Q: The target is the pilus assembly protein PilZ from Sphingomonadaceae, and the binder is an 80-residue minibinder. How does the starting design sit?
Target sequence: MSIASALGFRSRPDARQGGSRTRVLLQASLLANGRPMRVHLLDLSGSGALGHGDDPPQPGEIVWLVCKGSEILARTAWVRGNRFGLAFDTALPSAKLGPLLSEGRRALEAGGQTPAFA
Starting binder: SLAALKARMRELMREFKALVAKYGDANDENVKSIKIFVEYMLAAGEPGEPGSSPPSEEEMAEAIRLFKKFIDAYVAKKQQ

Backbone model:
Amino acid sequence: MSIASALGFRSRPDARQGGSRTRVLLQASLLANGRPMRVHLLDLSGSGALGHGDDPPQPGEIVWLVCKGSEILARTAWVRGNRFGLAFDTALPSAKLGPLLSEGRRALEAGGQTPAFA
Amino acid sequence: SLAALKARMRELMREFKALVAKYGDANDENVKSIKIFVEYMLAAGEPGEPGSSPPSEEEMAEAIRLFKKFIDAYVAKKQQ
Repeated sequence: MSIASALGFRSRPDARQGGSRTRVLLQASLLANGRPMRVHLLDLSGSGALGHGDDPPQPGEIVWLVCKGSEILARTAWVRGNRFGLAFDTALPSAKLGPLLSEGRRALEAGGQTPAFA
Repeated sequence: SLAALKARMRELMREFKALVAKYGDANDENVKSIKIFVEYMLAAGEPGEPGSSPPSEEEMAEAIRLFKKFIDAYVAKKQQ
């Protein structure tokens, strides 16, 4: 039995997308060859991220993703216009991923200010 | 339906863009950020959009609720 059959190809996300991608809104930077670029992360999992930037990286480019005190080595998997996909060679541990997801949710609700009000 | 929820989201975006124009806030970082997110939710899962899946109706409804909260807070801040 092939691994593809075991994964249930019809409605399953690919392995890079971790089967569980969380929609977030995070400001971040990409560092490539000493060139910082401001980006937003829109999807995040343990294995990768989807981003948006006015000056995205190039496909195949190795970048440092800098986000809220975390520095993550990533490869640029694809670029389409202002959007791009990053793959992490080493999956993020829960201790690193959890705070990023929480911050991404907080930033999305920034104008709502429910946590600050409470 | 998802189509109806996307139409509602586009309506909110038009209202928000009008507010942003009224207050001259096109370069505000939070304004730019939320526009990027809303455009992503509208585009996710459409043909030719790599790395994304279509949002569920529940997911889109939640995004609409969050965007409405953002707009309300934005307006409240401008009235301070």

A: It lies on the target with its second and third helices and the loop between them. On helix 2, the binder's Ser33, Ile36 and Phe37 cover target residues Leu25, His40, Leu42, His52 and Leu108, while Tyr40 hydrogen-bonds to target Arg23 and Asp43. In the loop, Glu49 forms a salt bridge with target Arg83, and Pro50 rests on Trp78 and Arg80. On helix 3, Glu59 pairs with target Arg23, and Leu66 and Phe70 cover the stretch from Leu108 to Gly111. These structures and every effect on binding discussed here are computed: sensible estimates, presumably, but not measurements.

Q: The first step combines F37R, in the middle of helix 2, with E49P in the loop. What happens?

A: The pair is strongly disfavored by the calculation, so the starting design remains the current lead. Phe37 packs against target Leu25 and Leu108, and Glu49 holds Arg83. With both replaced, the model finds no placement it trusts, so the new contacts are unknown. A likely factor is that Arg37 brings charge to a greasy patch while Pro49 gives up the acid facing Arg83.

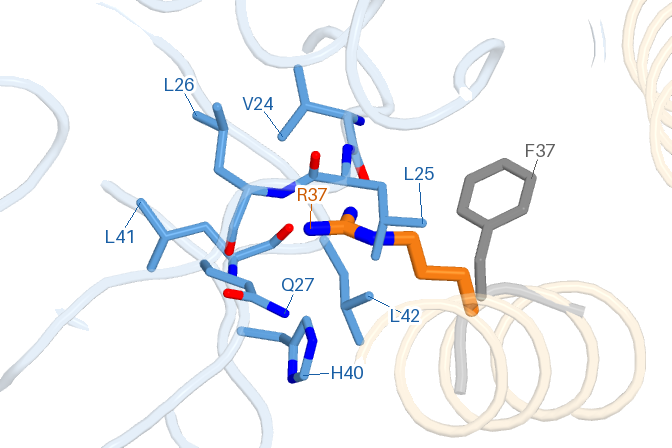
F37R in close-up, with the old side chain gray, the new one orange and target residues including Leu25 and His40 blue, laid onto the earlier pose. Throughout, dashed lines are the polar contacts of just the one model drawn; a bond that most other predictions lack is treated as absent in the text.

Q: What about Y40L, near the end of helix 2, together with E59T at the start of helix 3?

A: This comes out far behind in the prediction, and the lead stands. Tyr40 hydrogen-bonds to target Arg23 and Asp43 and packs on Arg23, Leu42 and Leu50; Glu59 forms a salt bridge with Arg23. The variant has no reliable predicted pose. Leucine cannot hydrogen-bond through its side chain and threonine carries no charge, which probably matters, though the two effects cannot be separated.

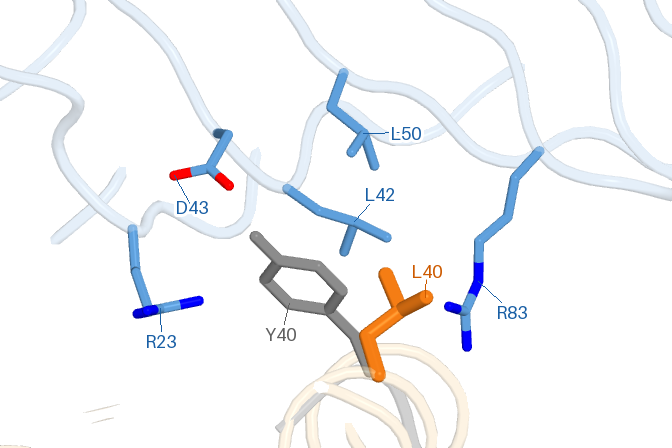
Y40L laid onto the earlier pose, with target residues including Arg23, Asp43 and Leu50.

Q: The next step makes three mutations along helix 2: E29R, S33K and F37M. How do they fare?

A: Far behind the current lead, which is kept. Glu29 pairs with target Arg38, Ser33 packs on Leu25 and His40 and hydrogen-bonds to His40, and Phe37 packs on Leu25 and Leu108. No dependable arrangement emerges for the triple mutant. Arg29 would set positive charge against positive charge at Arg38, a plausible contributor, but nothing here isolates it.

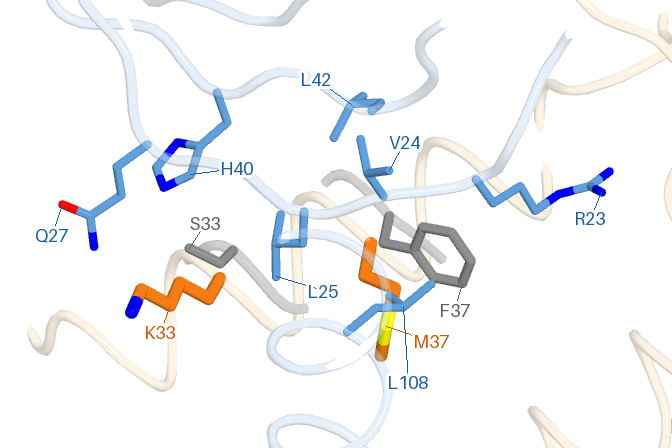
F37M and S33K, with target residues including Leu25, His40 and Leu108.

Q: And F37Y on helix 2, with P50V in the loop and F70N on helix 3?

A: The calculation neither favors nor disfavors this set: it is about level, and the lead does not change. Tyr37 keeps the packing on target Leu25 and Leu108, perhaps because it keeps the aromatic ring. Val50 still covers Trp78 and Arg80. Asn70 only grazes Leu108 and Gly111, where Phe70 packed on Gly111, yet the overall prediction hardly moves.

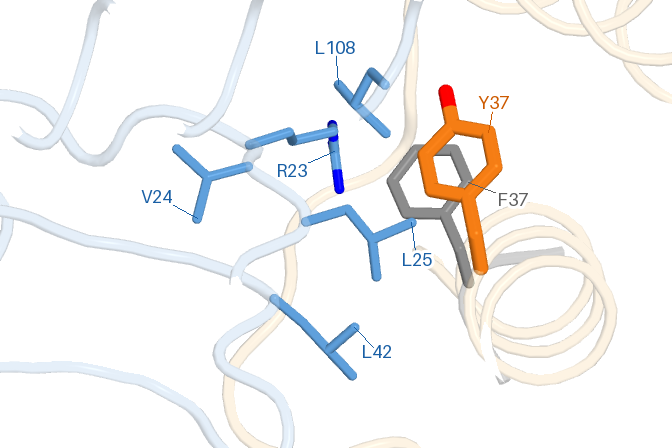
F37Y, with target residues including Leu25, Leu42 and Leu108.

Q: Y40L returns in the next step, now with P54W in the loop. Does the new partner matter?

A: The pair is again strongly disfavored by the calculation, and the lead is unchanged. Tyr40's polar and packing contacts are at stake as before, while Pro54 touches target Arg23 only lightly. Once more the pose cannot be trusted. Y40L has now fared badly with two different partners, which fits a need for tyrosine's mix of ring and hydroxyl, without proving it.

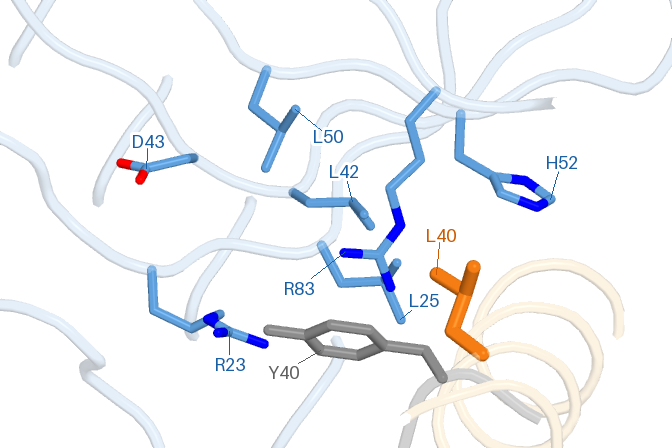
Y40L, with target residues including Arg23, Asp43 and His52.

Q: Two loop mutations follow, E49D and G51E. What do they do?

A: They come out roughly even with the current lead, which stays in place. Asp49 preserves the salt bridge with target Arg83, as its retained negative charge would suggest. Glu51 packs on Trp78, but the backbone hydrogen bond from Gly51 to Arg21 is gone, and so is Pro50's packing on Trp78. Phe70 gains contact with Gly112.

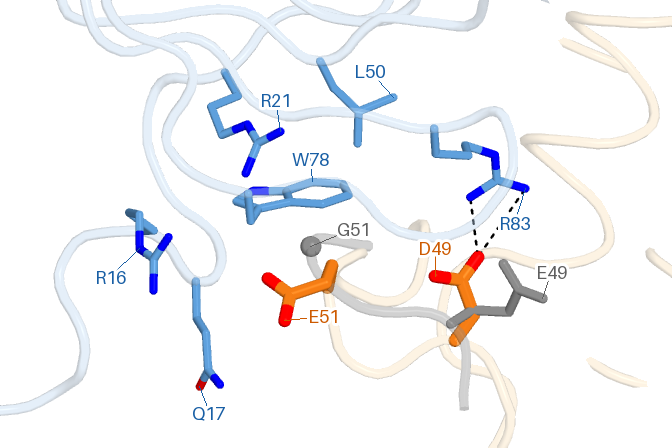
G51E and E49D, with target residues including Arg21, Trp78 and Arg83.

Q: Next come M41L on helix 2 and E59Q and A73M on helix 3. Ahead or behind?

A: Behind, plainly, so the lead holds. Met41 packs on target Arg23, whereas Leu41 makes only slight contact with Leu7 and Arg23. Gln59 loses the salt bridge to Arg23, as expected of an uncharged side chain, and just brushes Gly8 and Arg23. Met73 adds a faint contact with Gln113 where Ala73 had none. The blame cannot be divided among the three.

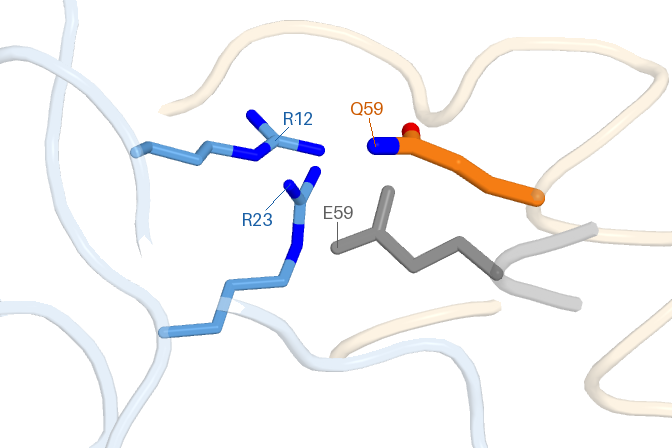
E59Q, with target residues Arg12 and Arg23.

Q: A43S sits at the end of helix 2 and S53P in the loop. How does that pair do?

A: It is favored by the calculation, by a plain margin, and becomes the current lead. Ala43 barely reached target Arg83; Ser43 hydrogen-bonds to it. Pro53 keeps the backbone hydrogen bond to Arg23 and adds packing on Ser11, Arg12 and Pro13. Nearby, Tyr40 trades packing on Arg23 for Arg83, Ser52 gains a hydrogen bond to Asp43, and Gly51 loses its bond to Arg21. The added contacts probably help, but the two mutations share the credit.

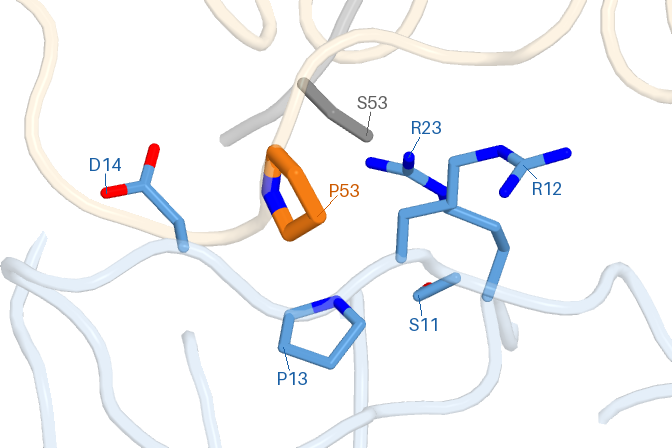
S53P, with target residues including Ser11, Arg12, Pro13 and Arg23.

Q: From that lead, the next step tries E46D and P50N, both in the loop. What is the result?

A: The prediction puts it clearly behind, and the lead is kept. Residue 46 has no steady target contact before or after. Asn50 only skims Leu50, Trp78 and Arg80, where Pro50 packed on the latter two. The pose also shifts, and Ser52 loses its hydrogen bond to Asp43 while Tyr40 packs on Arg23 again. The smaller nonpolar contact of asparagine may contribute.

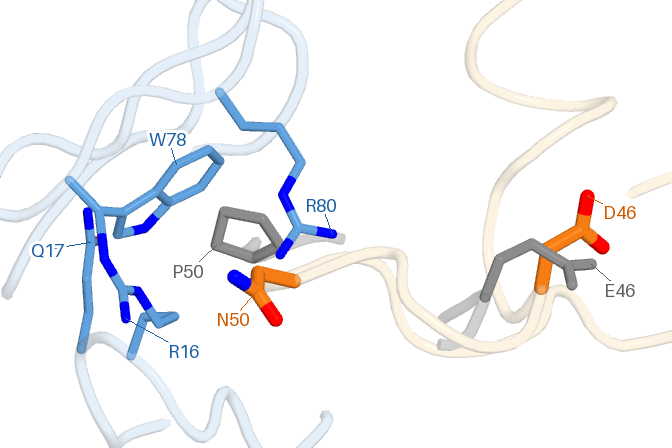
P50N and E46D, with target residues including Trp78 and Arg80.

Q: What of E49Q in the loop, with L66Y and F70L on helix 3?

A: Far behind, and not carried forward. Gln49 has no charge to pair with target Arg83, a likely part of the loss. Tyr66 gives up Leu108 for Leu7, though it keeps Glu109 and hydrogen-bonds to its backbone. Leu70 retains Phe117 but loses Gly111 and Gly112. The pose shifts, and Phe37 no longer packs on Leu25. New contacts from Val31 and Ile34 to Phe117 do not rescue the prediction.

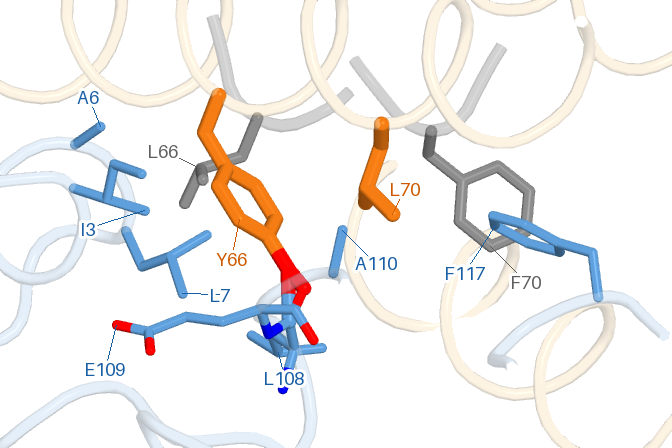
L66Y and F70L, with target residues including Leu7, Leu108, Glu109 and Phe117.

Q: F70L appears again next, with I34M on helix 2 and E49K in the loop. How does it score against the lead?

A: This set is strongly disfavored by the calculation, leaving the lead as it was. Lys49 loses all steady contact, plausibly because it is positive like target Arg83. Leu70 keeps Gly111 but not Gly112 or Phe117. Residue 34 makes no steady contact either way, and Pro53 loses its packing on Arg12.

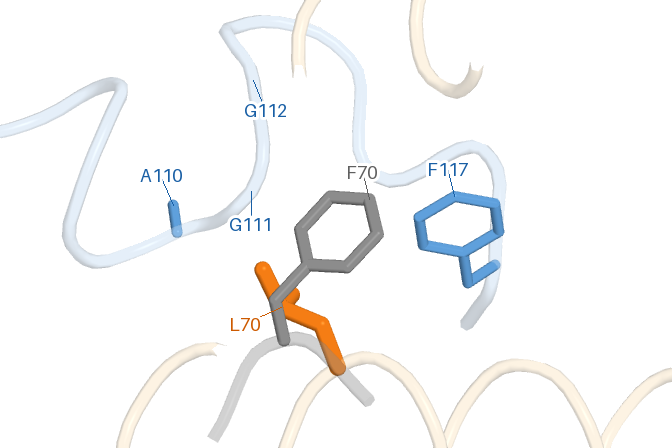
F70L, with target residues including Gly111, Gly112 and Phe117.

Q: The next step joins M41F on helix 2 with E59R and K77L on helix 3. Is it an advance?

A: No, it falls far behind in the prediction and the lead stays. Met41 packs on target Arg23, Glu59 bridges to the same arginine, and Lys77 packs on Phe117 and hydrogen-bonds to the backbone of Ala118. The modelled complex loses its reliable placement. Arg59 would replace attraction to Arg23 with repulsion, one probable cause among three changes.

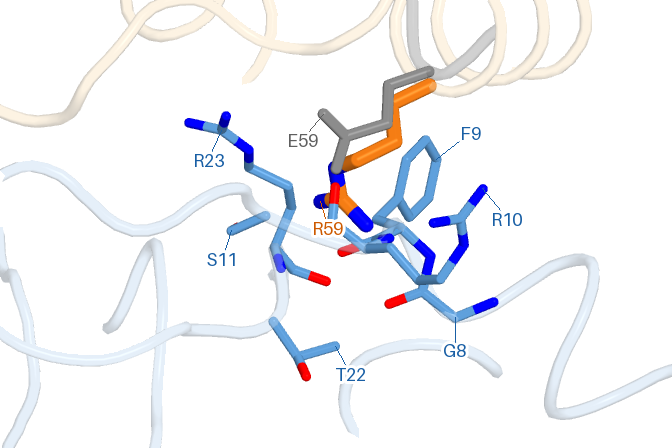
E59R laid onto the earlier pose, with target residues including Arg10 and Arg23.

Q: Now S43D at the end of helix 2, G51S in the loop and L66I on helix 3. What does the calculation say?

A: It favors the trio plainly, and this is the new current lead. Asp43 turns the hydrogen bond to target Arg83 into a salt bridge with packing, a gain that its negative charge readily explains. Ser51 packs on Trp78, which Gly51 only grazed, and Ile66 keeps Leu108 and Glu109. The pose shifts: Ser52 now bonds to Arg23 instead of Asp43, and Tyr40's packing on Arg83 and Pro50's on Trp78 disappear. No single mutation can claim the improvement.

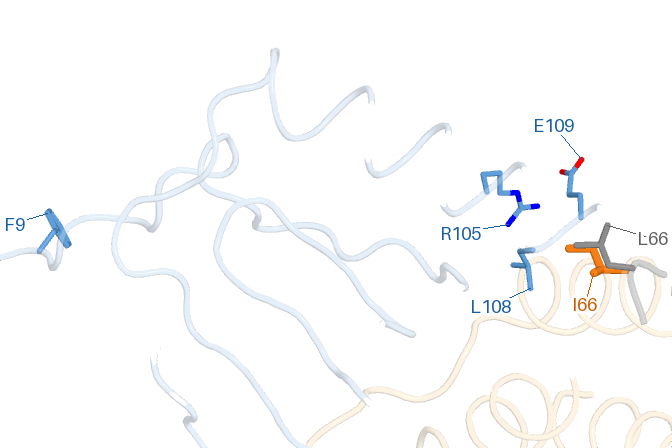
L66I, with target residues Phe9, Arg105, Leu108 and Glu109.

Q: S33N and M41W on helix 2 come next, with P55W in the loop. How do they compare?

A: They come out far behind, so the lead is retained. Ser33 hydrogen-bonds to and packs on target His40, Met41 packs on Arg23, and Pro55 lies lightly against Arg23. The prediction offers no credible pose for the variant. All three replacements are larger, so crowding is possible, but the contacts cannot confirm it.

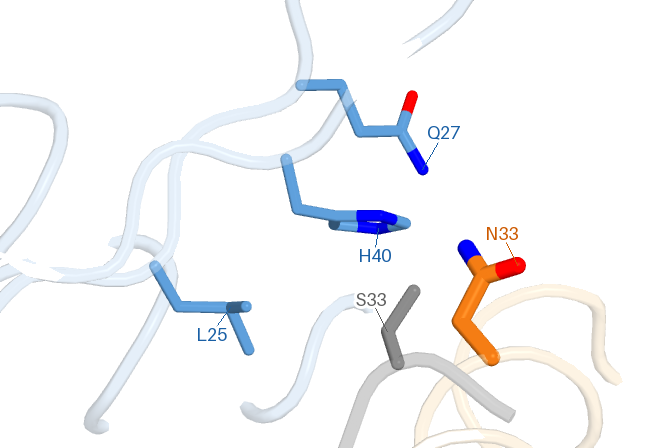
S33N laid onto the earlier pose, with target residues Leu25, Gln27 and His40.

Q: Two neighboring loop prolines change next: P53E and P54E. Does acid help beside Arg23?

A: The pair is disfavored by the calculation, plainly, and is dropped. Glu53 keeps the backbone hydrogen bond to target Arg23, and Glu54 touches that residue as lightly as Pro54 did. Neither gains a salt bridge. Ser52 loses its hydrogen bond to Arg23, while Pro50 regains packing on Trp78. These modest exchanges do not fully explain the result.

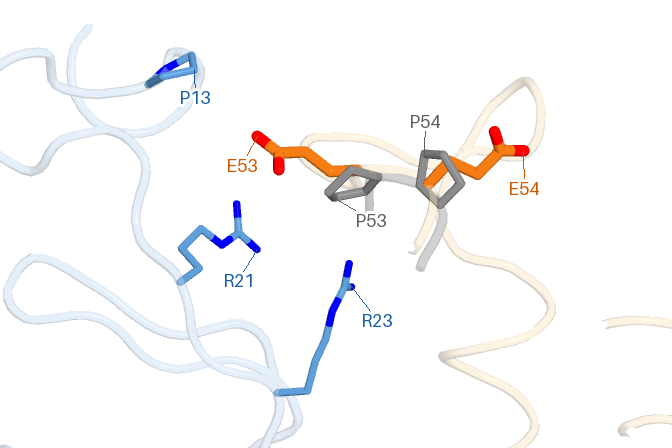
P53E and P54E, with target residues Pro13, Arg21 and Arg23.

Q: And S33W on helix 2, G48Y in the loop and I66Y on helix 3?

A: Far behind once more, with the lead unchanged. Ser33 contacts target His40, Gly48 slightly touches Arg80, and Ile66 packs on Leu108 and Glu109. No trustworthy pose comes back. Three much bulkier side chains may be hard to fit, though which one matters most is unknown.

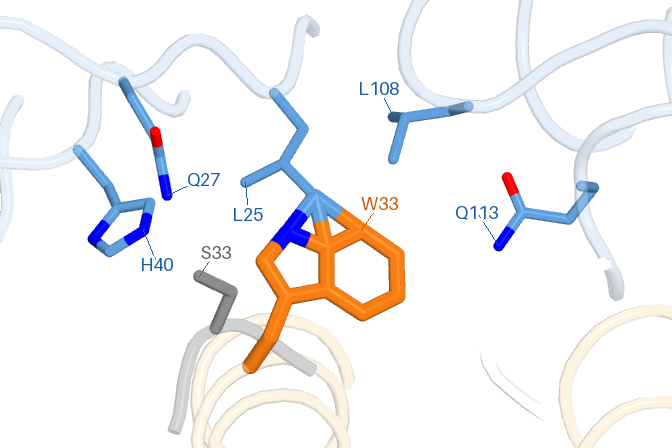
S33W, with target residues including Leu25, His40 and Leu108.

Q: Which design stands at the end?

A: The best is the lead set by S43D, G51S and L66I, built on S53P. Relative to the start it carries A43D, G51S, S53P and L66I, and it is predicted to be far better.
Final binder: SLAALKARMRELMREFKALVAKYGDANDENVKSIKIFVEYMLDAGEPGEPSSPPPSEEEMAEAIRIFKKFIDAYVAKKQQ

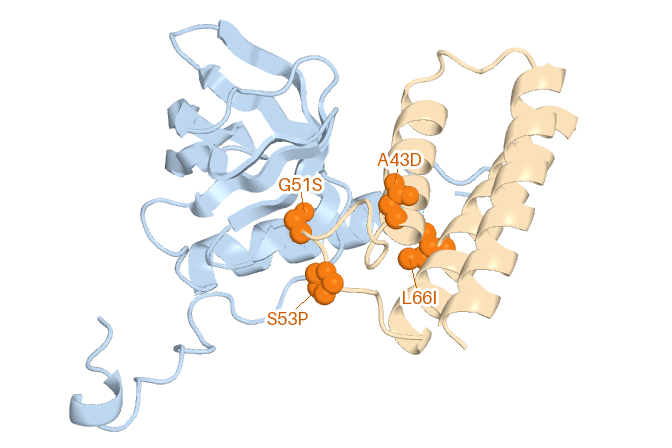
The whole final complex, with the target pale blue, the binder pale orange and the side chains that differ from the start as orange spheres.

Q: So what does this target want from a binder?

A: The predictions favor an aromatic side chain at 37 against target Leu25 and Leu108, and tyrosine at 40, where it meets Arg23, Asp43 and the nearby leucines. They favor acids opposite arginines: Asp43 and Glu49 facing Arg83, and Glu59 facing Arg23. Aspartate at 49 also holds up, whereas proline, glutamine and lysine there all belong to losing sets.

Small Ser33 suits His40, and Met41 suits Arg23; every replacement tried at either position falls behind, always in company. In the loop, Pro50 or valine covers Trp78 and Arg80 better than asparagine, and Pro53 is preferred to serine or glutamate in the sets tried. At 66, leucine or isoleucine looks safer than tyrosine. Phe70 is less clear: leucine appears in two losing sets, but asparagine in one that breaks even.

What to avoid, on these predictions, is positive charge facing the target's arginines, loss of Tyr40's polar group, and bulky additions on helix 2 or in the loop. Acid near an arginine is no guarantee either, as P53E with P54E shows. Because most mutations were tried together, these are leanings to test one at a time.